The target is a bacterial hemerythrin-like domain-containing protein.

Target sequence: MTNNHKFVWNDSYSVKVPVLDEQHKKFFDIAKHISDLPDNRDYSSFRKSLILTIVELARYALNSLRYEEEFLIKHNCNECEEHCAFHDRFREKVKDLLKRACDEKEDIHKLSDEVSAFAENWITYHIAYVDKKCIDNMIIDKANNF

Starting minibinder: QKEETEKSEERFYKAFERIFEKMKELKNKDDDGGDDDPDEGRAIRLAERFWSAFDAYDELYRAA

The two are predicted to dock like this:
């Protein structure tokens, strides 16, 4: 039995904005589903399960990343353009992963490892550092203008 | 113009959710019939539809 607690939310990830924290928690759930693929293989094709998890990443980009972009724009965040560029790279990566998951020539298990690494890097770098830094700066700027 | 964009976005969301739910159904159906090959092909076709819609949506709403 493997330890499934690797991608568990805690308050150190909080950006102090509840609606954004809730969306980041959804990504942690997706990362957990990706992490569980090798250990929670059901009786269906591994490819079907991998495709579904990549589609979950795409849904995250459609809903949560878009929301965050609009939030930063509304609050005149100076780093919005750079932030949106990170989100564009997320969308491009997800399109690549999904196309490759449908390709018969692709090593589907190696691709699964790549998807897992992508989710881990998104948490450890983008959520834990980039988002937090951007939102912290925005909150500080608002406090200084009062 | 803005309302046209929002209506297009809503249509994409609805299509994405519909495809996602069908894929979840395929994942959950593998236990009964001993049917292992048609479901994979169907999942791939659904994923290709999702990819095409996602690519069109992303190109339409990508910041210029």

All structures here are models, and the effects on binding are computed estimates that no experiment has checked.

Step 1 makes the mutation I44F in the binder's second helix, where Ile44 rests against the target's Arg47 and Cys102. The variant underperforms the starting design in silico, so the start remains the reference. The model cannot place this binder reliably, leaving the new contacts unknown. A rigid aromatic ring may be too bulky for the space.

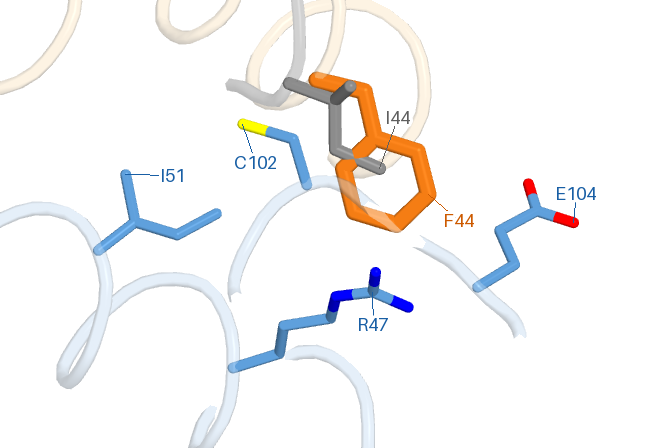
I44F beside target Arg47, Ile51 and Cys102, with the old side chain in gray, the new one in orange and target residues in blue. These views use one predicted model apiece and draw its polar contacts as dashes; the discussion ignores those that don't recur across predictions.

Step 2 combines L26R and D55H. Binder Leu26, in the first helix, only grazes target Lys48, while Asp55, in the second, forms a salt bridge with target Lys95. The pair ranks lower and is dropped. No dependable binding pose emerges. Removing an acid and adding a base near target lysines could both be unfavorable, but their effects cannot be separated.

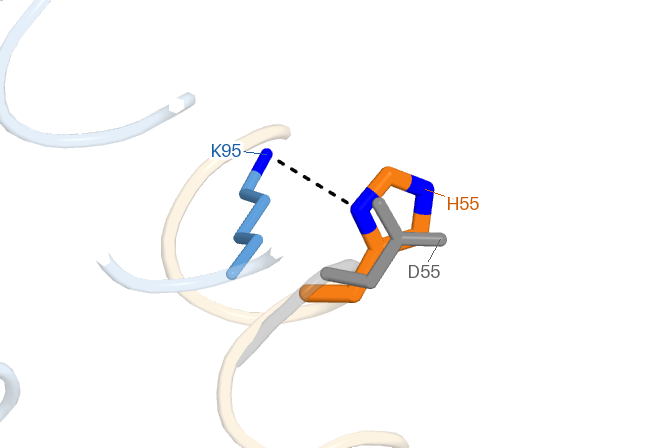
D55H with target Lys95.

Step 3 introduces K27R and D31K. Lys27, in the binder's first helix, touches target Ser49 and Leu52, and the loop residue Asp31 has no lasting contact. This design is predicted to bind more tightly and becomes the reference. Arg27 keeps Leu52, gives up Ser49 and forms a salt bridge with target Glu56, while Lys31 stays off the target. The longer reach of arginine is a plausible explanation, though neither mutation is tested alone.

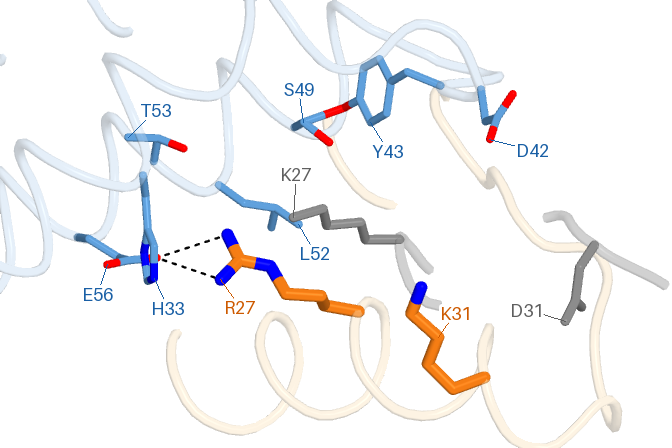
K27R and D31K, with target residues including Ser49, Leu52 and Glu56.

Step 4 pairs F16W with I44N. Binder Phe16 lies against target Leu62, and Ile44 against target Arg47 and Cys102. The variant ranks far below the reference and is discarded. Its position on the target is uncertain. Tryptophan may crowd the first site, and polar asparagine may be a poor substitute for a hydrocarbon at the second.

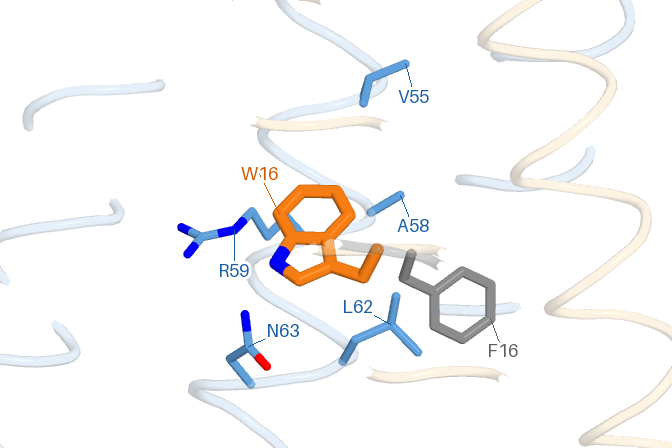
F16W, overlaid on the earlier design's pose, with target Val55, Ala58, Arg59, Leu62 and Asn63.

Step 5 tries I44V, shortening the binder side chain that meets target Arg47 and Cys102 by one carbon. Predicted binding is weaker, and Ile44 stays. Valine still reaches Cys102 but loses Arg47. Since the larger phenylalanine also underperforms, this site seems to select for size and shape as well as hydrophobicity.

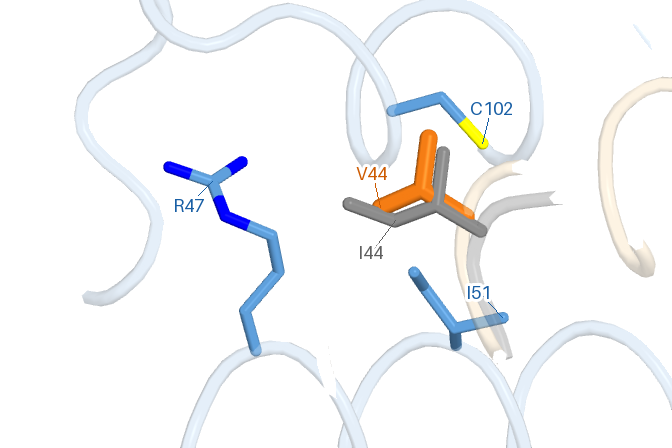
I44V with target Arg47, Ile51 and Cys102.

Step 6 makes K24M in the binder's first helix, where Lys24 has no persistent target contact in the current reference. The mutant outperforms that reference in silico and replaces it. Met24 settles against target Leu52 and Glu56, probably because a flexible, uncharged chain can cover their nonpolar atoms. Further along, binder Phe16 gains target Arg59, and binder Tyr13 trades its hydrogen bond to the Leu62 backbone for one to target Asn63.

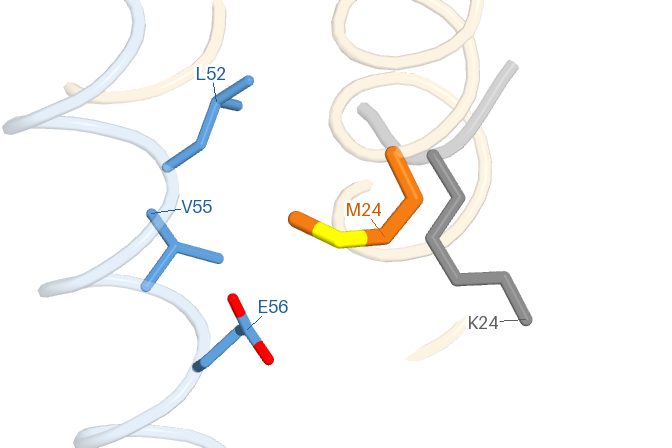
K24M with target Leu52, Val55 and Glu56.

Step 7 tests F20Y. Binder Phe20, in the first helix, covers target Val55, Glu56 and Arg59. The ranking is essentially unchanged, so the reference stands. Tyr20 holds Val55 and Arg59 but not Glu56, and binder Arg62 comes near the like-charged target Lys95. The ring appears to do the work, with the hydroxyl finding no partner on the target.

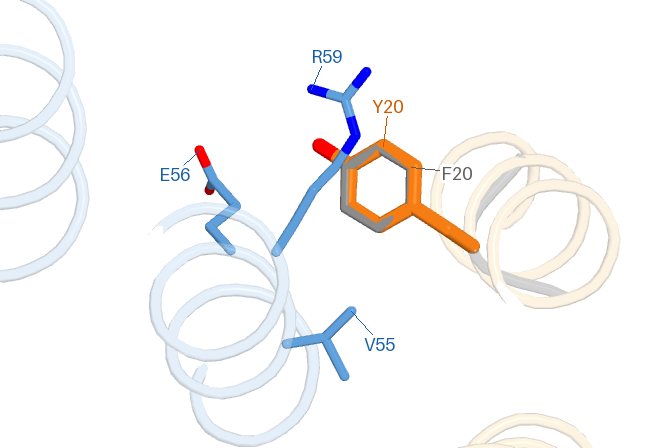
F20Y with target Val55, Glu56 and Arg59.

Step 8 brings together K29R and A47L. The binder's loop residue Lys29 brushes target Lys48, and its second-helix Ala47 lightly touches target Ile51, Leu98 and Cys102. The design is predicted to bind much more weakly and is set aside. Arg29 makes no regular contact, whereas Leu47 presses against target Ile51, Ala101 and Cys102. Along the same helix, Ile44 loses target Cys102, Trp51 its hydrogen bond to the Lys95 backbone, and Phe54 target Arg91. Leucine may be propping the helix away from the target, although K29R could contribute.

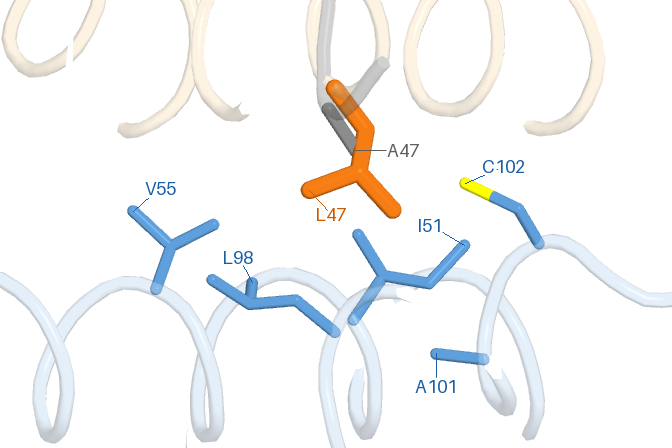
A47L with target Ile51, Val55, Leu98, Ala101 and Cys102.

Step 9 applies K14A and Y57N. Binder Lys14 does not engage the target, while Tyr57, in the second helix, leans on target Leu62 and hydrogen-bonds to Arg66. The variant underperforms by a wide margin in silico, and neither mutation is kept. Ala14 also stays clear of the target. Asn57 still touches Leu62 but no longer bonds to Arg66, which binder Tyr13 picks up. Binder Phe16 and Phe50 lose target Arg59 and Leu98, respectively. Losing the large ring is the likelier cause, though it is not isolated.

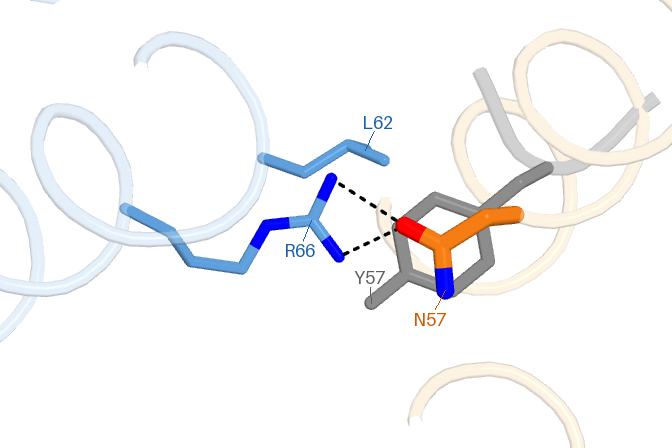
Y57N with target Leu62 and Arg66.

Step 10 makes F20E, putting an acid in place of the binder ring that spans target Val55, Glu56 and Arg59. It ranks lower, and Phe20 is retained. Glu20 touches Val55 and forms a salt bridge with Arg59, but binder Glu17 loses its own bridge to that arginine, and Phe16 loses contact with it too. The charge pair thus seems merely to move, while Val55 is left with a more polar neighbor.

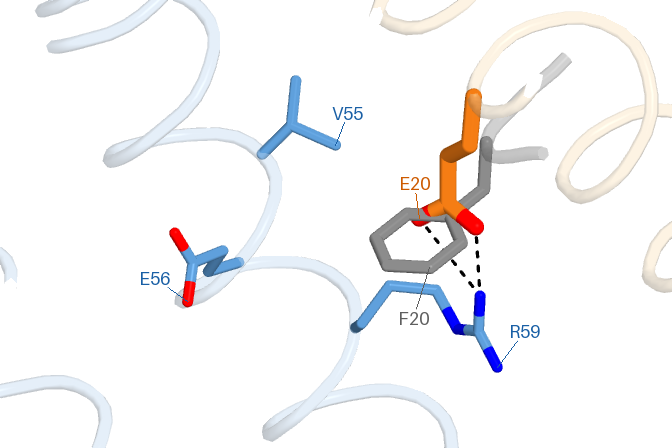
F20E with target Val55, Glu56 and Arg59.

Step 11 combines F20Y with D39N. Binder Phe20 sits over target Val55, Glu56 and Arg59, and Asp39, early in the second helix, only skims target Lys48. The result is level with the reference, which stays. Tyr20 again contacts Val55 and Arg59, and Asn39 remains marginal. As F20Y alone is neutral, the charge at position 39 appears to matter little.

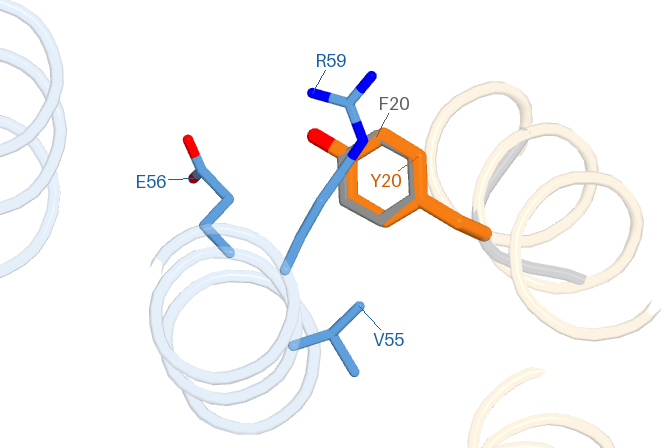
F20Y with target Val55, Glu56 and Arg59.

Step 12 tries M24L at the binder methionine that lies along target Leu52 and Glu56. The model predicts weaker binding, so Met24 remains. Leu24 makes no sustained contact, and the contacts that binder Tyr13 and Phe16 gained in step 6 disappear. Leucine is probably too short and branched to reach, while lysine has the length but carries a charge less suited to Leu52.

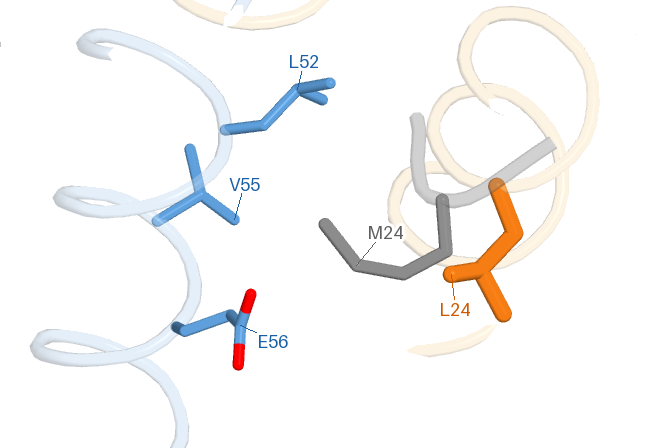
M24L with target Leu52, Val55 and Glu56.

Step 13 introduces F12V and W51L. Binder Phe12, in the first helix, makes no consistent target contact. Trp51, in the second, lies against target Lys95, Leu98 and Lys99 and hydrogen-bonds to the Lys95 backbone. The variant ranks higher and takes over as the reference. Val12 stays off the target, and Leu51 keeps the same neighbors without the hydrogen bond. Binder Ala47 and Asp58 now meet target Leu98 and Leu62, respectively, and Tyr57 bonds to target Asn63, while Tyr13 loses Asn63 and Glu9 its salt bridge to target Arg66. Smaller side chains may let the second helix seat more closely, but the credit belongs to the pair.

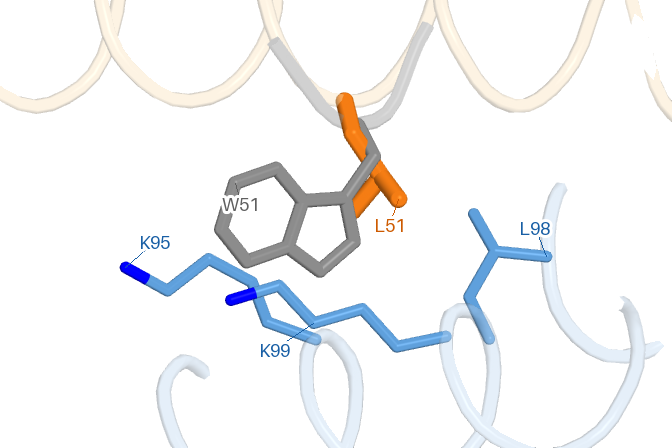
W51L with target Lys95, Leu98 and Lys99.

Step 14 makes F20Y in the new reference, where binder Phe20 still contacts target Val55, Glu56 and Arg59. Predicted binding is about the same, and the mutation is not adopted. Tyr20 preserves all these contacts, again suggesting that either ring serves here.

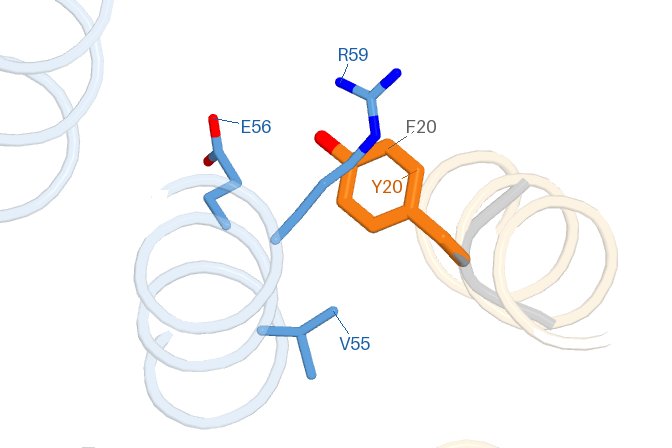
F20Y with target Val55, Glu56 and Arg59.

Step 15 pairs M23L with D32S. Met23, in the binder's first helix, rests on target Leu52 and Val55, and the loop residue Asp32 has no stable target partner. The design ties with the reference in silico and is not carried forward. Leu23 meets the same residues, and Ser32 meets none. Unlike position 24, position 23 seems close enough to the target for either hydrophobic chain.

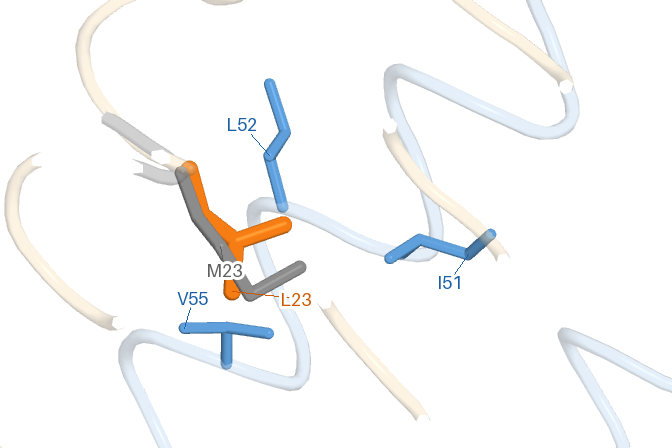
M23L with target Ile51, Leu52 and Val55.

Step 16 combines F20W and F54Y. Binder Phe20 covers target Val55, Glu56 and Arg59, and Phe54, in the second helix, sits among target Ala58, Leu62, Arg91 and Lys95. The variant ranks lower, leaving the reference in place. Both new rings keep those neighbors, Tyr54 adds a hydrogen bond to the Arg91 backbone, and binder Asp30 gains a salt bridge to target Lys48. However, binder Met24 loses target Val55, and Ala47 loses target Leu98. Extra bulk at either position may loosen the surrounding fit.

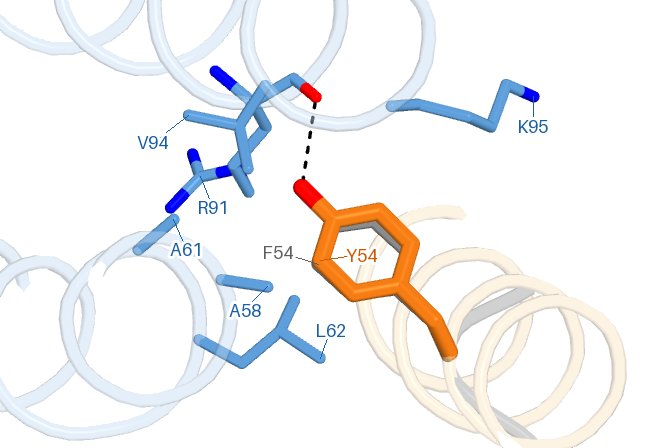
F54Y with target Ala58, Ala61, Leu62, Arg91, Val94 and Lys95.

The best design overall comes from step 13 and carries F12V, K24M, K27R, D31K and W51L. It ranks far above the start, with a confidently modeled interface.

Final sequence: QKEETEKSEERVYKAFERIFEKMMELRNKDKDGGDDDPDEGRAIRLAERFLSAFDAYDELYRAA

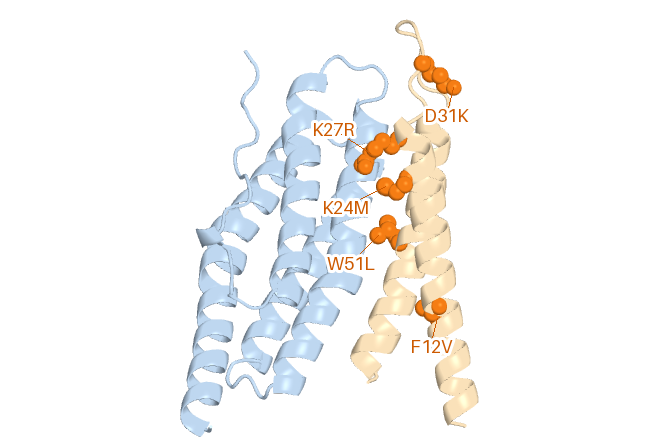
The final complex, with the target in pale blue, the binder in pale orange and the side chains that differ from the start as orange spheres.

The predictions favor two binder helices that closely cover the target's nonpolar Leu52, Val55, Ala58, Leu62, Leu98 and Cys102. On the first helix, this means Phe16, phenylalanine or tyrosine at 20, methionine or leucine at 23, and the long, uncharged Met24. On the second, the favored set is Ile44, a small Ala47, Leu51 (which needs no hydrogen bond), and the rings of Phe50, Phe54 and Tyr57.

Around this core, the models favor complementary charges. Binder Glu17, Asp37, Glu40, Asp55 and Asp58 pair with target Arg59, Lys48, Arg47, Lys95 and Arg91, respectively, and binder Arg27 pairs with target Glu56. Binder Tyr61 adds a hydrogen bond to target Glu69.

The predictions argue against phenylalanine or valine at binder position 44, glutamate at 20 and leucine at 24. On the weaker evidence of paired mutations, they also discourage extra bulk at 16, 20, 47 or 54 beyond the tolerated Tyr20, and removing the acid at 55 or the ring at 57. A new salt bridge or hydrogen bond does not appear to pay when it comes at the expense of the surrounding fit.